The binder covers a surface made of a helix, nearby strands and flanking loops, where nonpolar and charged side chains lie close together. The target is an AraC effector-binding domain-containing protein from a Gammaproteobacteria bacterium, and the binder is a helical minibinder of 65 residues.

Target sequence: MHVDIVDFPETLVAALGHHGPEKQTYKTSLKFIQWRKETGVPADKGNTYGIHYADPNKTSPEDFRMDICVSVENEVEENSLGVVNKTIPACRCAVARHTGSREHVTAAEFLVYEWLPDSGEEIGEFPLFFHYVNVGPGVREQDMITDVYLSLK

Starting binder: SLEKRLKRLKKALKEYKKESPDIDYWLLVDLINQIEKNLDEIPDDELEEFIDVIEDFMKDMGVEF

Here is the predicted structure of the unmutated complex.
């Protein structure tokens, strides 16, 4: 699996947090979609990210945390759905591309458990995050692209 | 039944050919699949709410069901 080192730019996002079992994240996704419809944030005008605060090998299901995010140009207005602004900081990252089903993004395990130990690099402070590269109509499961970003010091 | 409504929505979404989409087809299909996998754990009032949200998005897309 190929790994690139990049400088990720500081990125303002609209974020909705999920806390609880990973299998229940669809509830949070539905609320986020509702927010985009109600506020008129175009689906095709930002990058979609997932920020993963939990290491699945070290965390019980009830402690799983992730943010569903879309990059935005403007501050998020107060809303009843819980969407807030967050910032993905400018950071140096190792990036690996995962192709296929997003049920289990194996590139994340590769970066953390196989690549990082042999790389000479140190993990940074910002959580692992995913860029869901192609979100849209007609994207077959086998053609889904997810870029995994591991922040480095 | 709510299960029958959900199955009808899934079929309609998969058969819909998108030429000018406003939202993500695969996201909705994936959400429906996740709901189906967890049906026994979802109270009927929550399931109805989820179905209503999905129907609203599909109506905005012009998908008939």
């Amino acid at each position: 699996m190929h790994v690139d080192i990049v400088d990720f730019p500081e990125t303002l996002v609209a974020a909705l947090g999920h806390h609880g079992p990973e299998k229940q994240t669809y509830k949070t996704s539905l609320k986020f979609i509702q927010w985009r419809k109600e506020t008129g944030v175009p689906a095709d005008k930002g990058n979609t990210y997932g920020i993963h605060y939990a290491d699945p090998n070290k965390t019980s299901p009830e402690d799983f945390r992730m943010d569903i995010c879309v990059s935005v140009e403007n501050e998020v207005e107060e809303n009843s759905l819980g969407v807030v602004n967050k910032t993905i900081p400018a950071c140096r990252c190792a990036v690996a591309r995962h192709t296929g089903s997003r049920e289990h993004v194996t590139a994340a395990e590769f970066l953390v458990y196989e690549w990082l130990p042999d790389s000479g690099e140190e993990i940074g402070e910002f959580p692992l995050f995913f860029h869901y590269v192609n979100v849209g109509p007609g994207v077959r499961e086998q053609d889904m692209i997810t870029d995994v970003y591991l922040s480095l010091k | 039944s709510l299960e029958k409504r959900l199955k009808r929505l899934k079929k309609a979404l998969k058969e819909y050919k998108k030429e000018s989409p406003d939202i993500d087809y695969w996201l909705l299909v994936d959400l429906i699949n996740q709901i189906e996998k967890n049906l026994d754990e979802i109270p009927d009032d929550e399931l109805e709410e989820f179905i209503d949200v999905i129907e609203d998005f599909m109506k905005d897309m012009g998908v008939e069901f």

Every structure and binding outcome here is computed; none is measured. Each variant adds mutations to the template, the best binder so far. Residues belong to the binder unless identified as the target's.

What does Q34R+I54R do to binding? Gln34 lies in helix 2 and Ile54 in helix 3; their contacts are unknown because the starting binder cannot be placed reliably.

Result: It weakens predicted binding. Placement remains uncertain, so contacts offer no explanation.

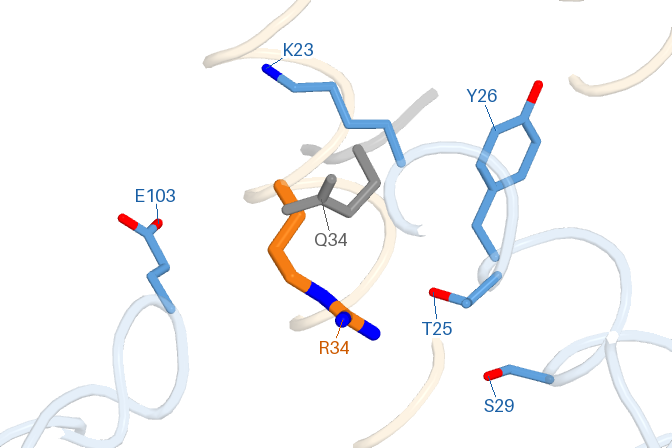
Q34R near target Lys23, Thr25 and Tyr26, with the old side chain gray, the new one orange and target residues blue. Only one of the repeated predictions is pictured each time, with dashes for its possible hydrogen bonds; the text goes by what most predictions agree on, which may be fewer bonds.

What does L31F+F57Y, in the same two helices, do to the binder's affinity?

Result: Nothing meaningful; predicted affinity holds steady, and the template stays. Phe31 meets target Tyr26, Ser29, Leu30 and Ile33 without evident benefit, while Tyr57 finds no consistent partner.

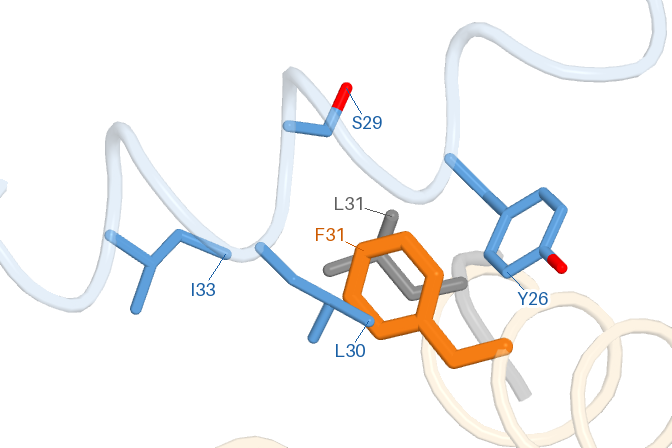
L31F beside target Tyr26, Ser29, Leu30 and Ile33.

Is binding preserved in the D24G+E46F variant, which removes an acidic side chain from each of helices 2 and 3?

Result: No, predicted binding is reduced. No dependable pose emerges to show why.

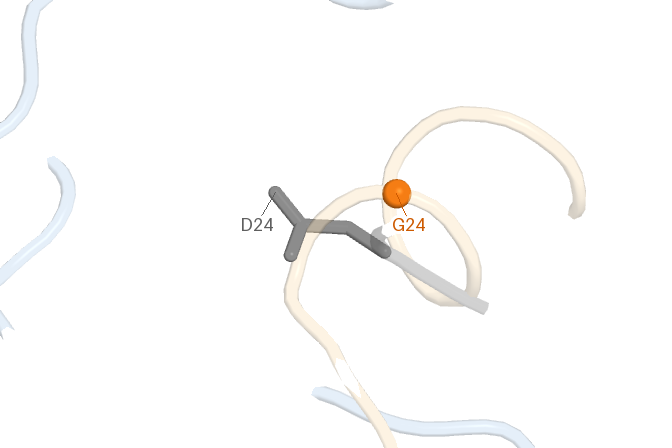
D24G, with no target residue near enough to draw.

What does Y16F+I23F do to binding? Tyr16 sits in a loop and Ile23 in helix 2, neither with known contacts.

Result: It strengthens predicted binding and becomes the template. The binder now has a defined pose, with Phe23 among target Phe32, Arg36, Thr48, Ile68, Cys69 and Val70. Phe16 only grazes target Pro137, so filling the largely nonpolar site around Phe23 may matter more, though neither mutation is tested alone.

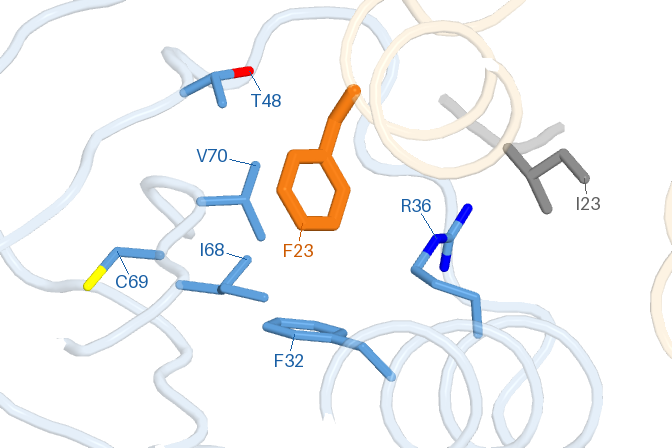
I23F among target Phe32, Arg36, Thr48 and Val70.

What does Q34N+F57Y do to affinity? Gln34 rests on target Tyr26, and Phe57 on target Ile33, Arg36 and Lys37.

Result: It lowers predicted affinity. Both positions keep their partners, and Asn34 adds a hydrogen bond to target Thr25, leaving the loss unexplained.

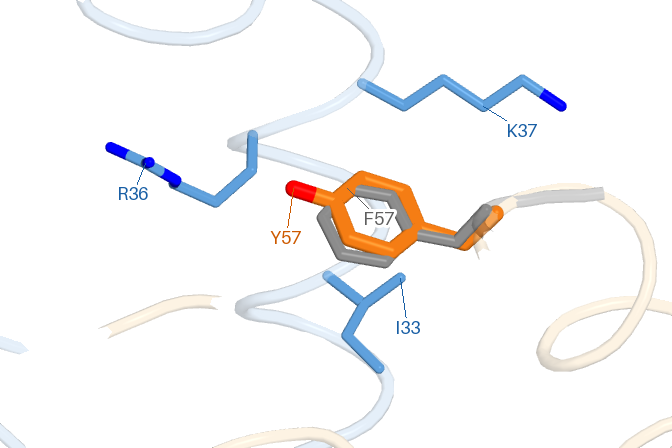
F57Y beside target Ile33, Arg36 and Lys37.

Is binding preserved in the L27R+K37E variant? In helix 2, Leu27 touches target Ser29, Phe32 and Ile33, while Lys37 forms a salt bridge with target Glu103.

Result: No, predicted binding falls sharply, and the pose becomes uncertain. Likely causes are a charge in a nonpolar patch and repulsion replacing a salt bridge.

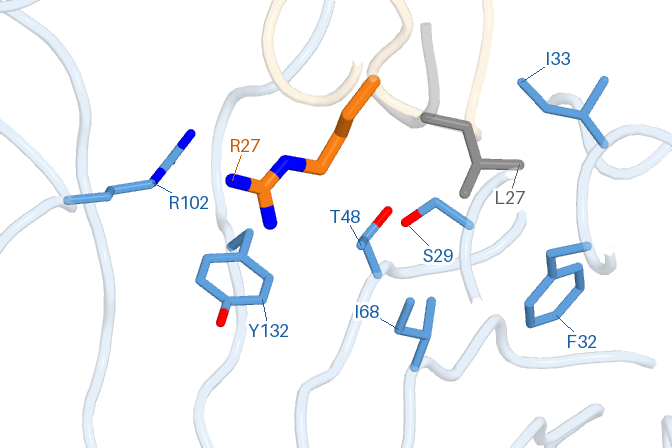
L27R near target Ser29, Phe32, Ile33 and Arg102.

What does W26L+N38K, also in helix 2, do to binding? Trp26 lies against target Thr48, Ile68, Tyr132 and Val135. Asn38 touches target Tyr26 and hydrogen-bonds to the backbone of target Lys23.

Result: It greatly weakens predicted binding, leaving no reliable placement. Leucine probably cannot fill the indole's space, and losing the asparagine's hydrogen bond may also count.

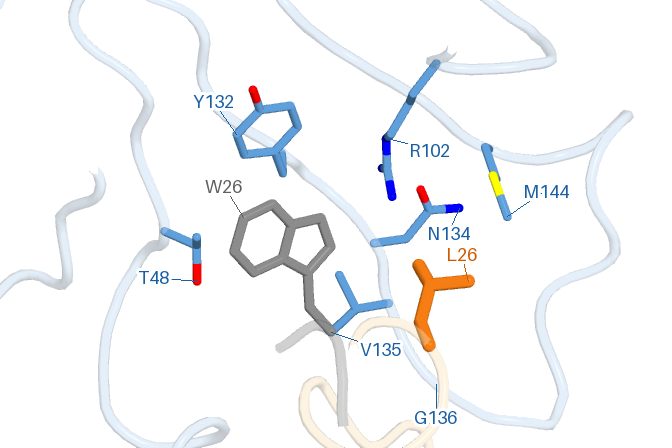
W26L near target Thr48, Tyr132 and Val135.

What does Q34Y+F50W do to affinity? Gln34 contacts target Tyr26; Phe50, in helix 3, contacts target Tyr26 and Leu30.

Result: It lowers predicted affinity steeply, and the pose is unresolved. Two larger side chains may crowd the same target tyrosine.

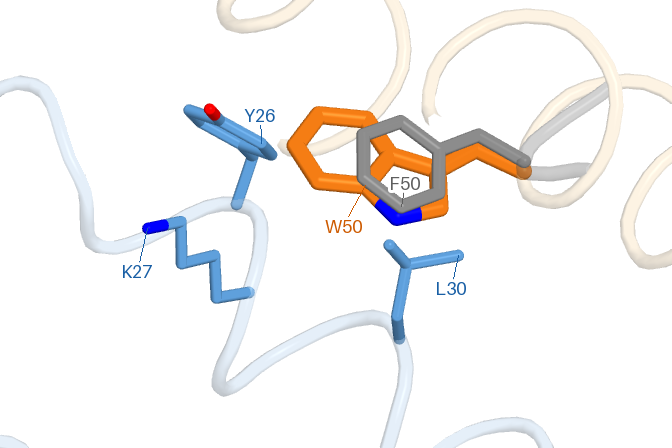
F50W beside target Tyr26, Lys27 and Leu30.

Is binding preserved in the P21A+L28F variant? Loop residue Pro21 touches target Asp44, and Leu28, in helix 2, touches target Ile33.

Result: No, predicted binding is much reduced, with no trustworthy pose. The ring may fit poorly where leucine sat, or losing proline may loosen the loop.

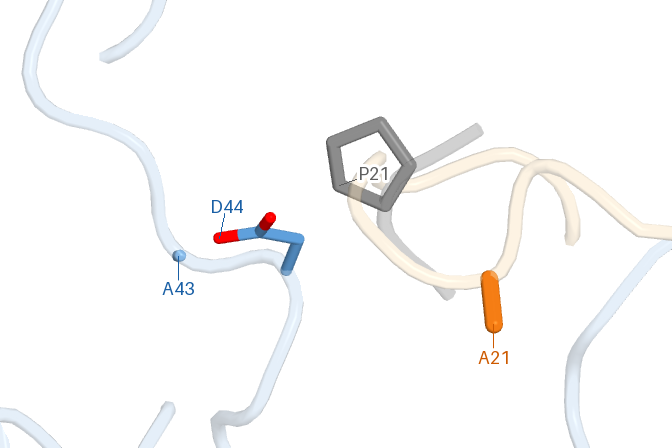
P21A beside target Ala43 and Asp44.

What does L31A+Q34N do to binding? Leu31 lies against target Tyr26, Ser29 and Leu30, and Gln34 shares that tyrosine.

Result: It greatly strengthens predicted binding and becomes the template. Ala31 still touches target Tyr26 and Leu30; Asn34 meets target Lys23 and Tyr26 and hydrogen-bonds to target Thr25. Phe23 trades some strand contacts for a backbone hydrogen bond with target Ala43. Since Q34N fared worse alongside F57Y, the small alanine may be what lets helix 2 settle better.

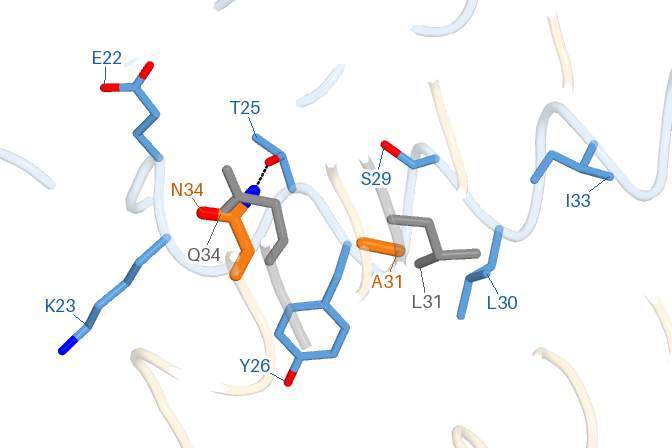
L31A+Q34N near target Lys23, Thr25, Tyr26 and Leu30.

What does K37R+F57W do to affinity? Lys37 pairs with target Glu103, and Phe57 now lies along target Leu30, Ile33, Gln34 and Lys37.

Result: It lowers predicted affinity substantially, although the salt bridge survives and Trp57 adds a hydrogen bond to target Gln34. Phe23 loses its backbone bond to target Ala43, suggesting that the added bulk disturbs the fit elsewhere.

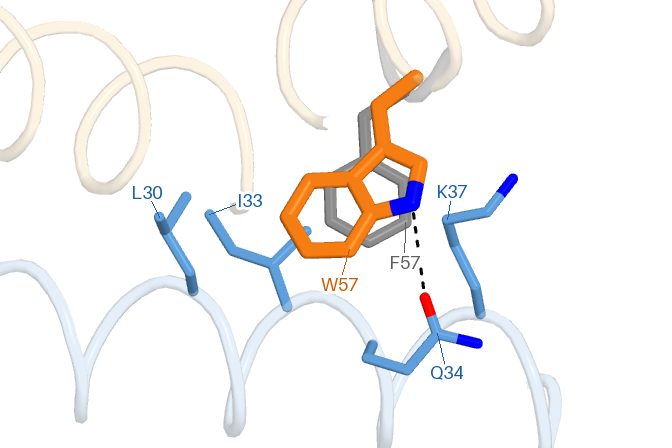
F57W beside target Leu30, Ile33, Gln34 and Lys37.

Is binding preserved in the F16Y+F57E variant? Phe16 rests on target Pro137, and Phe57 covers target Leu30, Ile33, Gln34 and Lys37.

Result: No, predicted binding drops steeply. Tyr16 keeps its partner, but Glu57 retains only target Ile33, and Asp30 loses its hydrogen bond to target Ser29. Glutamate probably covers this helical face poorly compared with a ring.

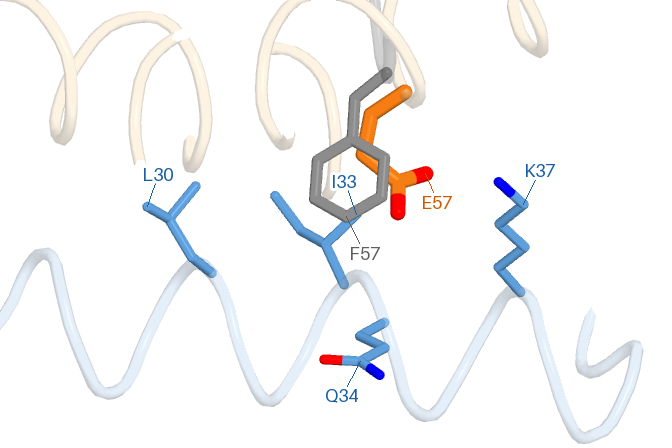
F57E near target Leu30, Ile33, Gln34 and Lys37.

What does K18L+I35R do to binding? Loop residue Lys18 brushes target Pro137; Ile35, in helix 2, sits against target Tyr26.

Result: It greatly weakens predicted binding. Leu18 has no lasting contact, Arg35 hydrogen-bonds to the backbone of target Lys23, and the binder shifts. The new bond may not repay the lost nonpolar packing.

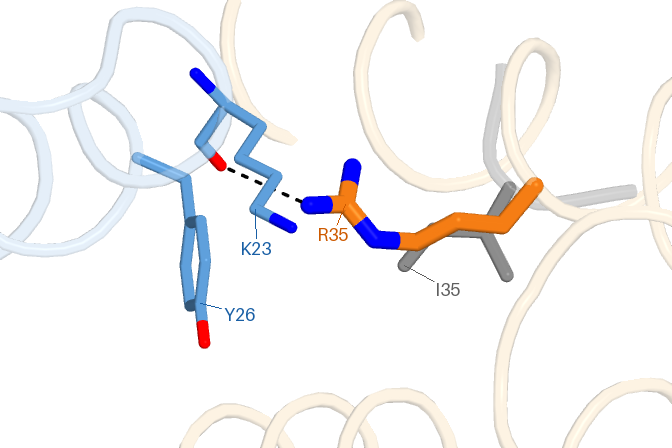
I35R near target Lys23 and Tyr26.

What does P21A+Y25H do to affinity? Pro21 now touches target Ala43; Tyr25, in helix 2, lies over target Gly136 and Pro137.

Result: It raises predicted affinity, and both mutations join the template. His25 keeps those partners, Ala21 skims target Ala43 and Pro137, and Asp22 gains contact with target Asp44. These small changes do not clearly explain the gain, but tolerance of P21A here casts suspicion on L28F in the earlier pairing.

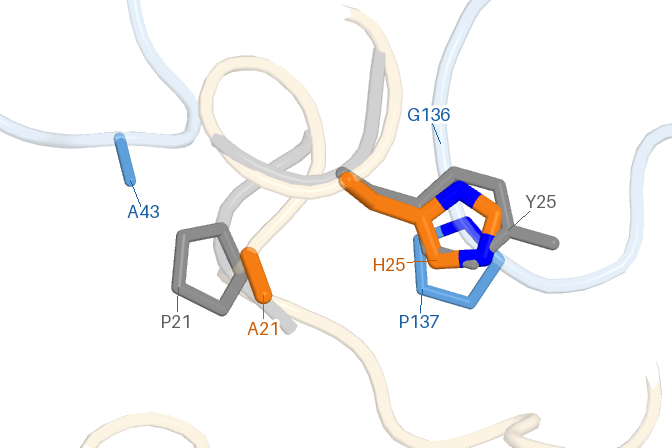
P21A+Y25H beside target Ala43, Gly136 and Pro137.

Is binding preserved in the F23M+L27N variant? Phe23 contacts target Phe32, Arg36, Ala43, Thr48 and Val70; Leu27 contacts target Ser29, Phe32, Ile33 and Ile68.

Result: No, predicted binding is far weaker, and placement becomes unreliable. Removing a ring and introducing a polar amide probably undermines packing on this mostly nonpolar patch.

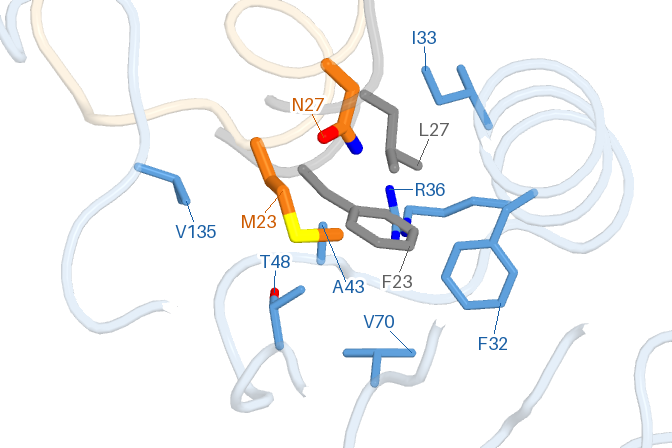
F23M+L27N near target Phe32, Ile33, Thr48 and Val70.

What does K18F+L27D do to binding? Lys18 lightly touches target Pro137, and Leu27 occupies the patch just described.

Result: It weakens predicted binding. Phe18 meets target Pro137, while Asp27 keeps target Ile33 and forms a salt bridge with target Arg102. The binder shifts, and Asp22 loses its backbone bond to target Ala43. The charge pair apparently cannot replace leucine's packing.

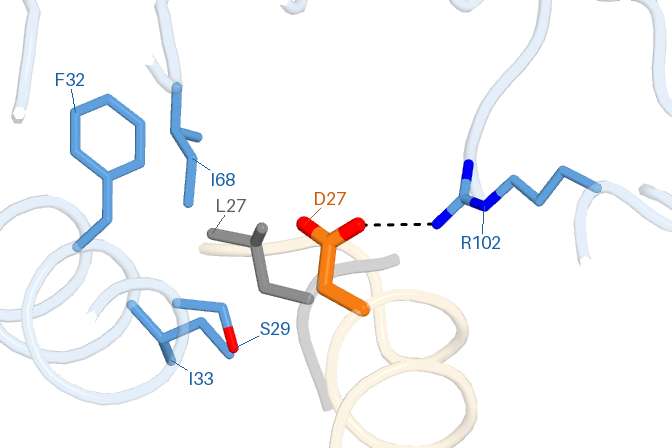
L27D near target Phe32, Ile33, Ile68 and Arg102.

What does E46I+F57Y do to affinity? Glu46 has no regular partner, while Phe57 touches target Leu30, Ile33, Gln34 and Lys37.

Result: It raises predicted affinity and becomes the template. Ile46 just reaches target Tyr26. Tyr57 keeps the ring's contacts and hydrogen-bonds to the backbone of target Leu30, while Asn34 gains bonds to the backbone of target Glu22, Thr25 and Tyr26. Earlier variants containing F57Y brought no gain, so the benefit may depend on Ile46 or the altered template.

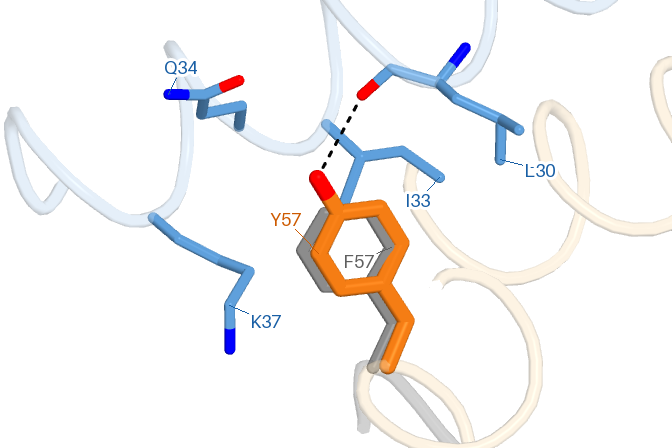
F57Y beside target Leu30, Ile33, Gln34 and Lys37.

The best design overall carries Y16F+P21A+I23F+Y25H+L31A+Q34N+E46I+F57Y. It has a confidently modelled interface and far better predicted binding than the start.

Final binder: SLEKRLKRLKKALKEFKKESADFDHWLLVDAINNIEKNLDEIPDDILEEFIDVIEDYMKDMGVEF

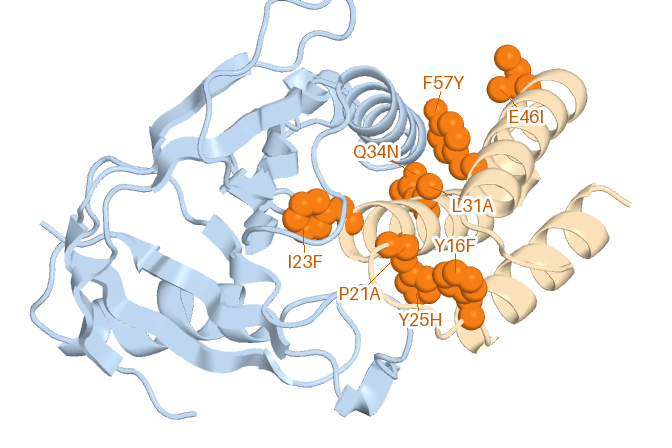
The final complex, with the target pale blue, the binder pale orange and side chains that differ from the start as orange spheres.

Because mutations come in pairs, preferences at single positions are inferences. The predictions favor a nonpolar core on helix 2: aromatic Phe23 and Trp26 reaching the target's strands, and Leu27 against target Phe32 and Ile33. Further along, they favor small Ala31 together with hydrogen-bonding Asn34, and nonpolar Ile35 on target Tyr26. On helix 3, they favor Phe50 and a phenylalanine or, in the final setting, tyrosine at position 57, both covering target Leu30.

The predictions argue against polar or charged residues at binder position 27, arginine at 35, glutamate at 57, a smaller residue at 26, and extra bulk at 28, 34 or 50, as well as tryptophan at 57. On this surface, a new hydrogen bond or salt bridge is not expected to make up for lost nonpolar fit.